# Nanobody design against a Bacteroidota mannosaminyltransferase

The target is N-acetylglucosaminyldiphosphoundecaprenol N-acetyl-beta-D-mannosaminyltransferase from Bacteroidota.

Target sequence: MTIQILGIQFFKGKTEEVFTFLKNKGGLLTVPAAPALVTIAHDKEYYDALLESDIVIPDSGYMILIWNTFFKSKINKISGLEFINFFVENINKFKDDTFFLVNPSDVDGKINKDFLNSKGLKIEEKDIYTAPFYNGDVRDTKLLTLIEAQKPKWIFINIGGGTQEKLGLFLKHKLSYSPAILCTGAALAFKTGRQVNMPGWVDYIYMGWLLRCISNPKVFIPRYFSGFKLLNMILINKSNKVTVNN

Starting nanobody, numbered sequentially: QVQLQESGGGLVQAGGSLRLSCTASGRLLRLYRIGWFRQAPGKEREFVATVPWDGDKTDYADSVKGRFTISRDNAKNTVYLQMNSLKPEDTAVYYCAAAQEFATLEESGFRYWGQGTQVTVSS

Computed backbone of the complex, before any changes:
Amino acid sequence: MTIQILGIQFFKGKTEEVFTFLKNKGGLLTVPAAPALVTIAHDKEYYDALLESDIVIPDSGYMILIWNTFFKSKINKISGLEFINFFVENINKFKDDTFFLVNPSDVDGKINKDFLNSKGLKIEEKDIYTAPFYNGDVRDTKLLTLIEAQKPKWIFINIGGGTQEKLGLFLKHKLSYSPAILCTGAALAFKTGRQVNMPGWVDYIYMGWLLRCISNPKVFIPRYFSGFKLLNMILINKSNKVTVNN
Amino acid sequence: QVQLQESGGGLVQAGGSLRLSCTASGRLLRLYRIGWFRQAPGKEREFVATVPWDGDKTDYADSVKGRFTISRDNAKNTVYLQMNSLKPEDTAVYYCAAAQEFATLEESGFRYWGQGTQVTVSS
């Protein structure tokens, strides 16, 4: 129930199947965005996190547009937001489970806790963690010790793409048990109002890079080259793994 | 990280039976499904059967349906392939392999591989 793109097994199925798997077996879920996908040739740890994910959500409309335009097999988008919406809409199925939140700041941790508790969960102060700035090293033994002691069933990691997937893989490898580890990026921030929604169709037609370039030209102009890079990577490598440089 | 070791291969007469074993080690084996592949001389490796580590849905190649049965014993971290009514065409090196739950049944979907065990079916 996947399509392999750049060696990565992108999930092809219903969101309900994902939650059923995670609830019963745990595992690592990641949601790579197009800017992160262009880095896999030069970031072995990130690529390994995607390759070792138990479920990879196809959230990049740009990647999907490229694939569906040039290849016979087709894949539909499942956004990280759609995934979080399903979880919230079905919160009663998870009310008796235990949760742990890894957050980028104390403020975000409180907001995320309060939002999820307003939906019927029972998240306490001991169930939230503010991640330090990792500076390339995600081997957080303090976090590992806290999680190992509490053994939460669900771990939400919301600290930014790239780093969160590496942290998720670290936890998958080191924990003595199999929690559901969700690297859903900004999806929860969209639900709490911490981040402005970008219309999904903009990402589909690569006009998202144009809108970002207009809004902040110094930051986003170098990233247009990244858009062409993803196209070339997909056309050259197809379903095959990308050769990792350095 | 999953490490796999096959055993139970050998020589058997046509119409006979053989049981292959795949002992797994590693962390979080329940997240994976185990499959058997085989490679006959001069041919590409082909899918034979698969079972989820901690689930019930098995799948078989059409060429072995009704003759081969895949099963698991999670207490022993072992997956079995019971091969009945063996034919000379079943002669191959049999490989145990592991993949994430939703991976394709194609060879590329399986990340971890054993060394293989020879099965030879004489006429």

All structures and binding outcomes here are computed predictions, not measurements.

## Round 1: Leu31Met

The binder's Leu31, in CDR1, rests against target Phe21, Lys25, Gly27 and Asp54. The Leu31Met variant is predicted to bind far worse and is dropped. It has no reliable docked position. Methionine is similarly hydrophobic, so leucine's branched shape may be what matters.

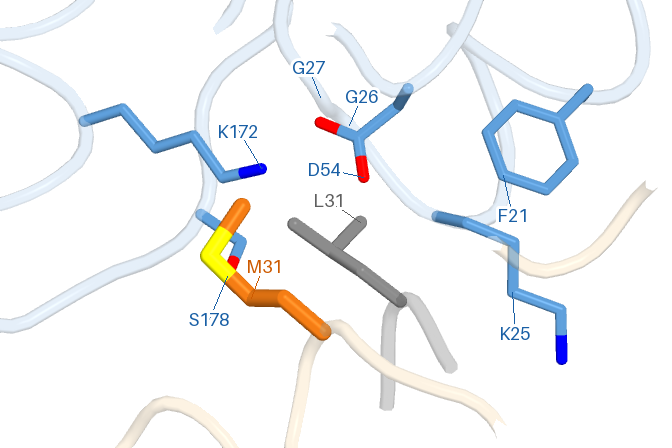
Leu31Met near target Phe21, Lys25, Gly27 and Asp54, with the old side chain gray, the new one orange and target residues blue. Each close-up shows one of several predicted models, with close polar atoms joined by dashes; the text counts only contacts that most of the models share.

## Round 2: Leu28Phe

Leu28, also in CDR1, touches target Lys172 and Ser178. With phenylalanine here, the nanobody is likely a better binder, and it becomes the parent. Phe28 lies along the target's Ser176–Tyr177–Ser178 loop, while binder Leu31 loses contact with target Gly27. The broad ring probably covers this loop better than leucine does.

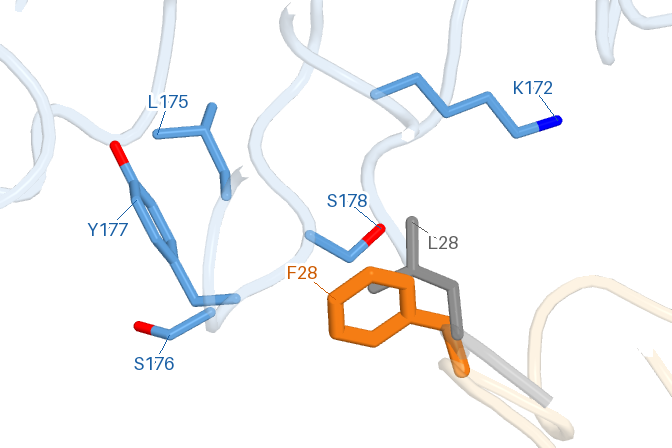
Leu28Phe beside target Lys172 and Ser176 to Ser178.

## Round 3: Arg30Lys and Thr104Asn

Arg30 in CDR1 leans on target Lys25, and the backbone of Thr104 in CDR3 hydrogen-bonds to target Thr2 and Gln9. Together, the mutations shift predicted binding favorably, and both are kept. Lys30 still meets Lys25, Asn104 retains only the backbone bond to Thr2, and binder Leu31 regains target Gly27. These contacts do not clearly explain the gain, and neither mutation can be credited alone.

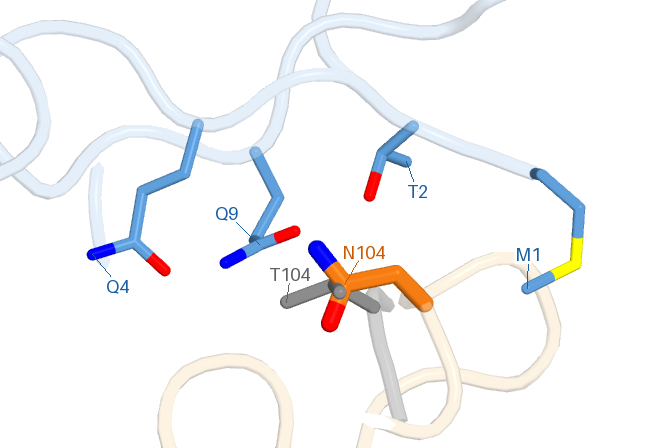
Thr104Asn with target Met1, Thr2, Gln4 and Gln9.

## Round 4: Phe28Pro

The parent's Phe28 covers target Ser176 to Ser178. Following Phe28Pro, the modelled complex shows severely impaired binding, so phenylalanine stays. No dependable pose emerges. Proline removes the aromatic surface and constrains the CDR1 backbone, and either effect could be responsible.

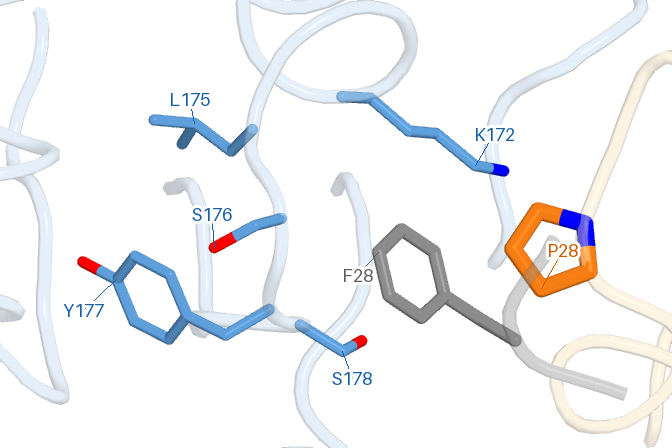
Phe28Pro beside target Lys172 and Leu175 to Ser178.

## Round 5: Asp54Lys

The binder's Asp54, in CDR2, touches target Lys25 and hydrogen-bonds to it through its own backbone. The Asp54Lys variant is a worse predicted binder than the parent and is set aside. Lys54 makes no lasting contact with the target. Swapping a negative charge for a positive one beside Lys25 plausibly causes repulsion.

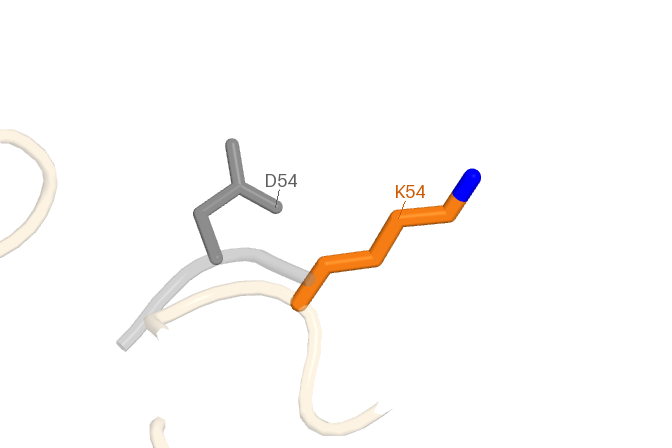
Asp54Lys, with the parent superimposed on the variant's pose and no target residues drawn.

## Round 6: Gln100Asn

Gln100 in CDR3 sits against the target's Asp54. Carrying Gln100Asn, the binder is about unchanged in predicted binding, and the parent is retained. Asn100 hydrogen-bonds to the backbone of target Ser53. The shorter amide seems to trade one contact on this loop for another of similar value.

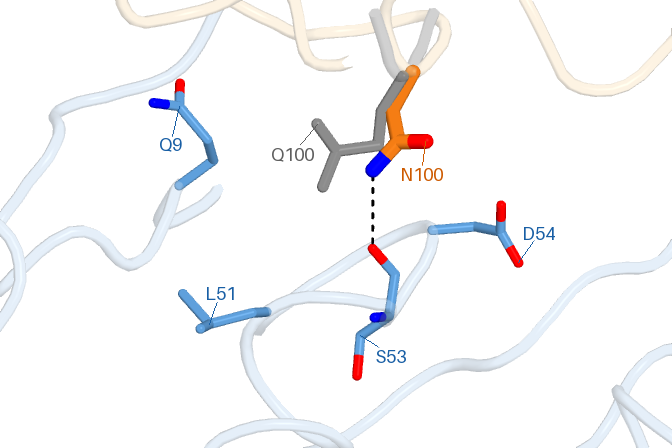
Gln100Asn with target Gln9, Leu51, Ser53 and Asp54.

## Round 7: Leu31Ala

In the current parent, Leu31 contacts target Phe21, Lys25 and Gly27. The alanine variant is discarded, with much weaker binding predicted. Its placement on the target is uncertain. A methyl group probably leaves empty the space that leucine fills beside Phe21.

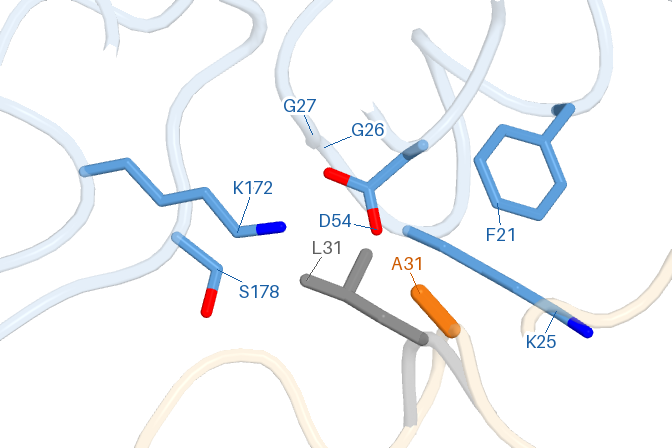
Leu31Ala near target Phe21, Lys25 and Gly27.

## Round 8: Arg27Tyr

Arg27 in CDR1 hydrogen-bonds to the backbone of target Lys172, His173 and Leu175. Tyrosine here likely makes a far poorer binder than the parent, so arginine remains. Tyr27 only grazes His173, and binder Asp54 lets go of target Lys25. New hydrogen bonds, including binder Gln100 to target Leu51 and binder Tyr112 to target Glu52, do not compensate. Arginine can donate to several carbonyls where the target's helix ends, which a tyrosine hydroxyl presumably cannot match.

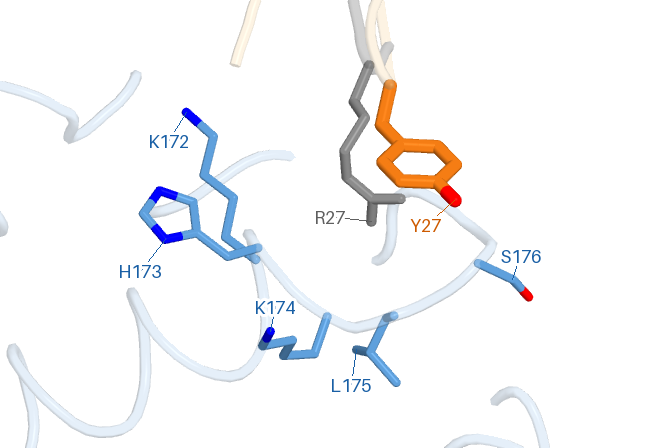
Arg27Tyr beside target Lys172 to Ser176.

## Round 9: Arg111Val

Arg111 in CDR3 touches target Leu51 and hydrogen-bonds to its backbone, while lying near the like-charged target Lys241. Placed in the parent, Arg111Val shifts computed binding unfavorably and is not kept. Val111 has no consistent partner, although binder Gln100 picks up a bond to the Leu51 backbone. Arginine's reach and hydrogen bonding apparently outweigh any repulsion from Lys241.

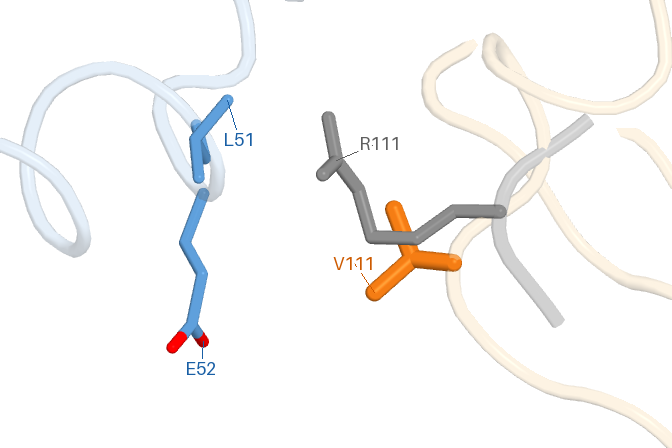
Arg111Val with target Leu51 and Glu52.

## Round 10: Glu101Tyr and Phe102Lys

In CDR3, Glu101 touches target Phe21 and forms a salt bridge with target Lys25. Phe102 nestles among target Met1, Phe11, Phe21 and Ile55, its backbone bonded to that of target Thr2. Following both mutations, the complex shows greatly impaired predicted binding, and the pair is rejected. The variant finds no convincing pose. Losing the salt bridge and placing a charge in a hydrophobic patch could each hurt, but their effects cannot be separated.

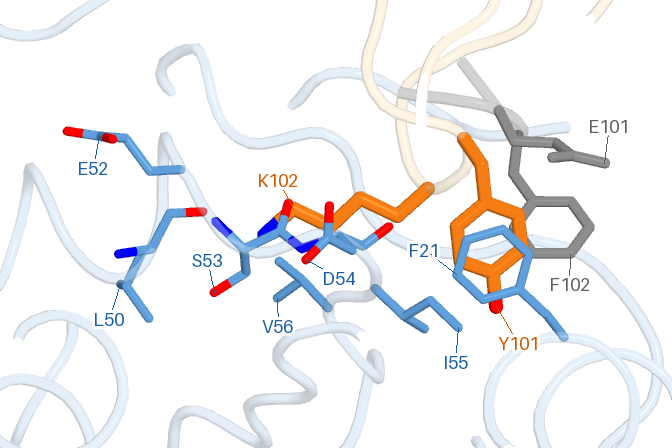
Glu101Tyr and Phe102Lys, superimposed on the parent's pose, with target Phe21, Leu50 and Glu52 to Val56.

## Round 11: Leu31Ser

This mutation puts a small polar residue where Leu31 meets target Phe21, Lys25 and Gly27. The variant is expected to be a much worse binder than the parent, which stands. Its docking is unresolved. Serine likely lacks both the bulk and the hydrophobicity this site needs.

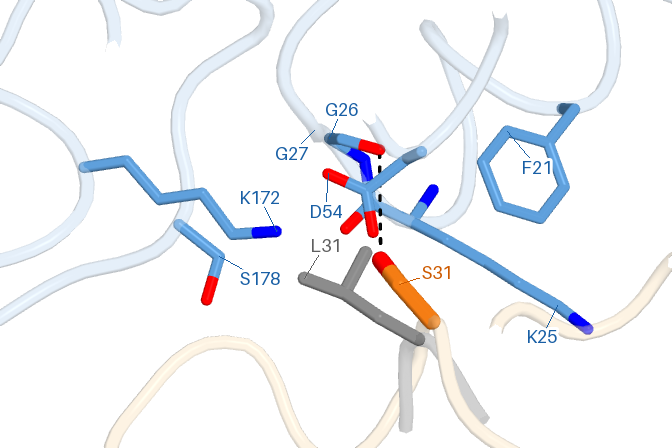
Leu31Ser near target Phe21, Lys25 and Gly27.

## Round 12: Gly109Ala

Gly109 in CDR3 only brushes target Gln4 and Gln9. Carrying Gly109Ala, the binder is improved in predicted binding and becomes the parent. Ala109 touches the same residues just as lightly, so its contacts do not explain the result. Alanine may steady CDR3 by limiting backbone freedom.

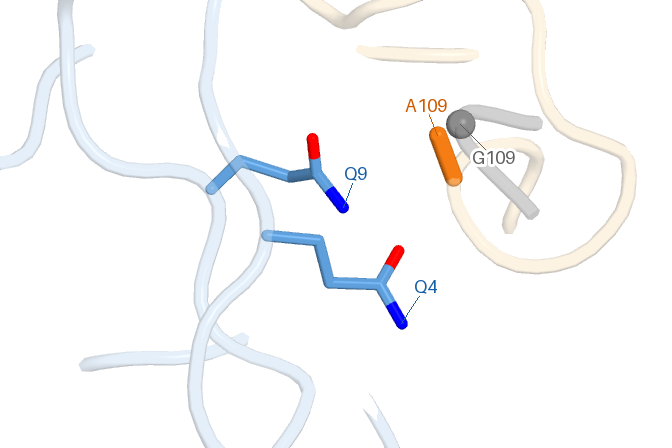
Gly109Ala with target Gln4 and Gln9.

## Round 13: Leu105Trp and Ala109Leu

Leu105 in CDR3 rests on target Met1, and Ala109 skims target Gln4 and Gln9. The double variant is predicted to bind far worse and is dropped. Leu109 presses against both glutamines and forms a backbone hydrogen bond to Gln9, but Trp105 finds no stable contact. Binder Asn104 loses its bonds to target Thr2 and Gln9, and binder Gln100 leaves target Asp54. The added bulk may displace CDR3, though neither mutation can be singled out.

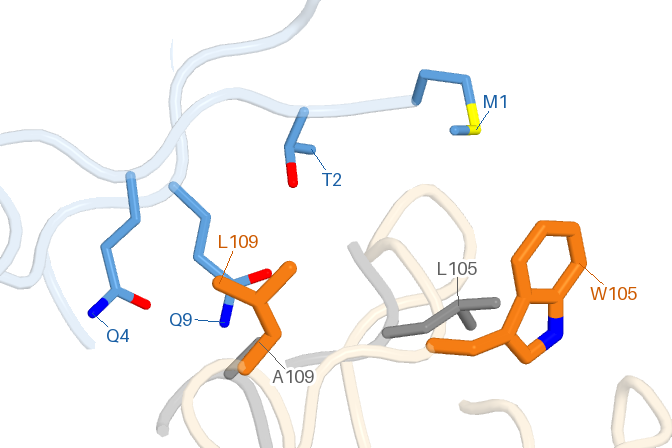
Leu105Trp and Ala109Leu with target Met1, Thr2, Gln4 and Gln9.

## Round 14: Leu31Tyr

Here an aromatic ring replaces Leu31 against target Phe21, Lys25 and Gly27. The result is likely a much poorer binder than the parent, and leucine is retained. Again, no trustworthy pose forms. With smaller, unbranched and larger replacements all faring badly, the site appears to need a close fit to leucine's shape.

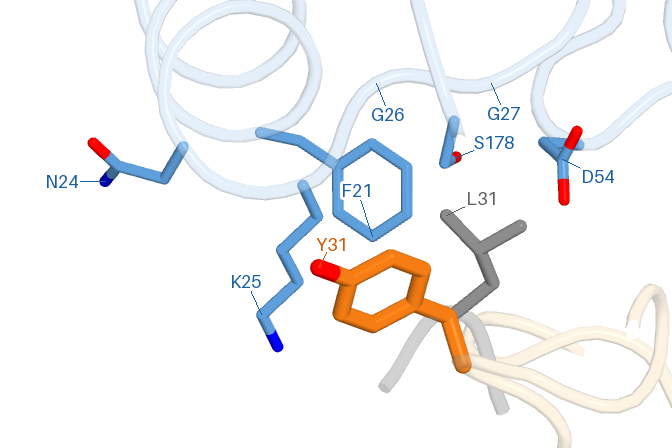
Leu31Tyr near target Phe21, Asn24, Lys25 and Gly27.

## Round 15: Ala103Gln

Ala103 in CDR3 makes glancing contact with target Met1, Thr2 and Gln9. Introduced into the parent, Ala103Gln shifts predicted binding sharply for the worse and is not adopted. Gln103 settles against Gln9, and binder Gln100 gains a bond to the target's Glu52 backbone. However, binder Phe102 loses its backbone pairing with target Thr2, and binder Arg111 approaches target Lys241. The longer side chain may push CDR3 off the target's N-terminal strand.

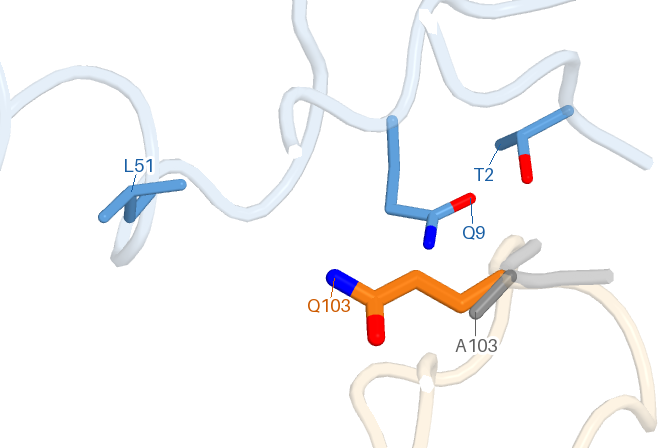
Ala103Gln with target Thr2, Gln9 and Leu51.

## The final design

The best design comes from round 12 and carries Leu28Phe, Arg30Lys, Thr104Asn and Gly109Ala. It is predicted to bind far better than the starting nanobody, with a confidently modelled interface.

Final sequence: QVQLQESGGGLVQAGGSLRLSCTASGRFLKLYRIGWFRQAPGKEREFVATVPWDGDKTDYADSVKGRFTISRDNAKNTVYLQMNSLKPEDTAVYYCAAAQEFANLEESAFRYWGQGTQVTVSS

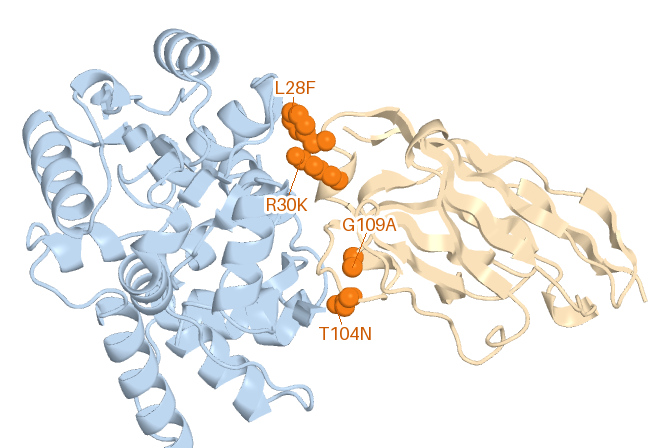
The whole final complex, with the target pale blue, the binder pale orange and side chains that differ from the start as orange spheres.

## What this target wants from a binder

In CDR1, the predictions favor leucine at 31 against target Phe21, Lys25 and Gly27, phenylalanine at 28 over the target's Ser176–Ser178 loop, and arginine at 27 bonding to the target backbone around Leu175. In CDR2, they prefer aspartate to lysine at 54, beside target Lys25.

In CDR3, the favored design uses Glu101 to pair with target Lys25 and Phe102 to cover target Phe11, Phe21 and Ile55, though these were only changed together. The backbones of binder Phe102 and Asn104 hold target Thr2, and binder Arg111 forms a salt bridge with target Glu52. Position 100 accepts either glutamine or asparagine, and alanine suits 103 and 109.

The predictions argue against replacing the binder's Leu31, giving up its arginines at 27 or 111, or introducing proline at 28 or lysine at 54. They also disfavor extra bulk where CDR3 meets the target's N-terminal strands, whether at 103 alone or at 105 and 109 together.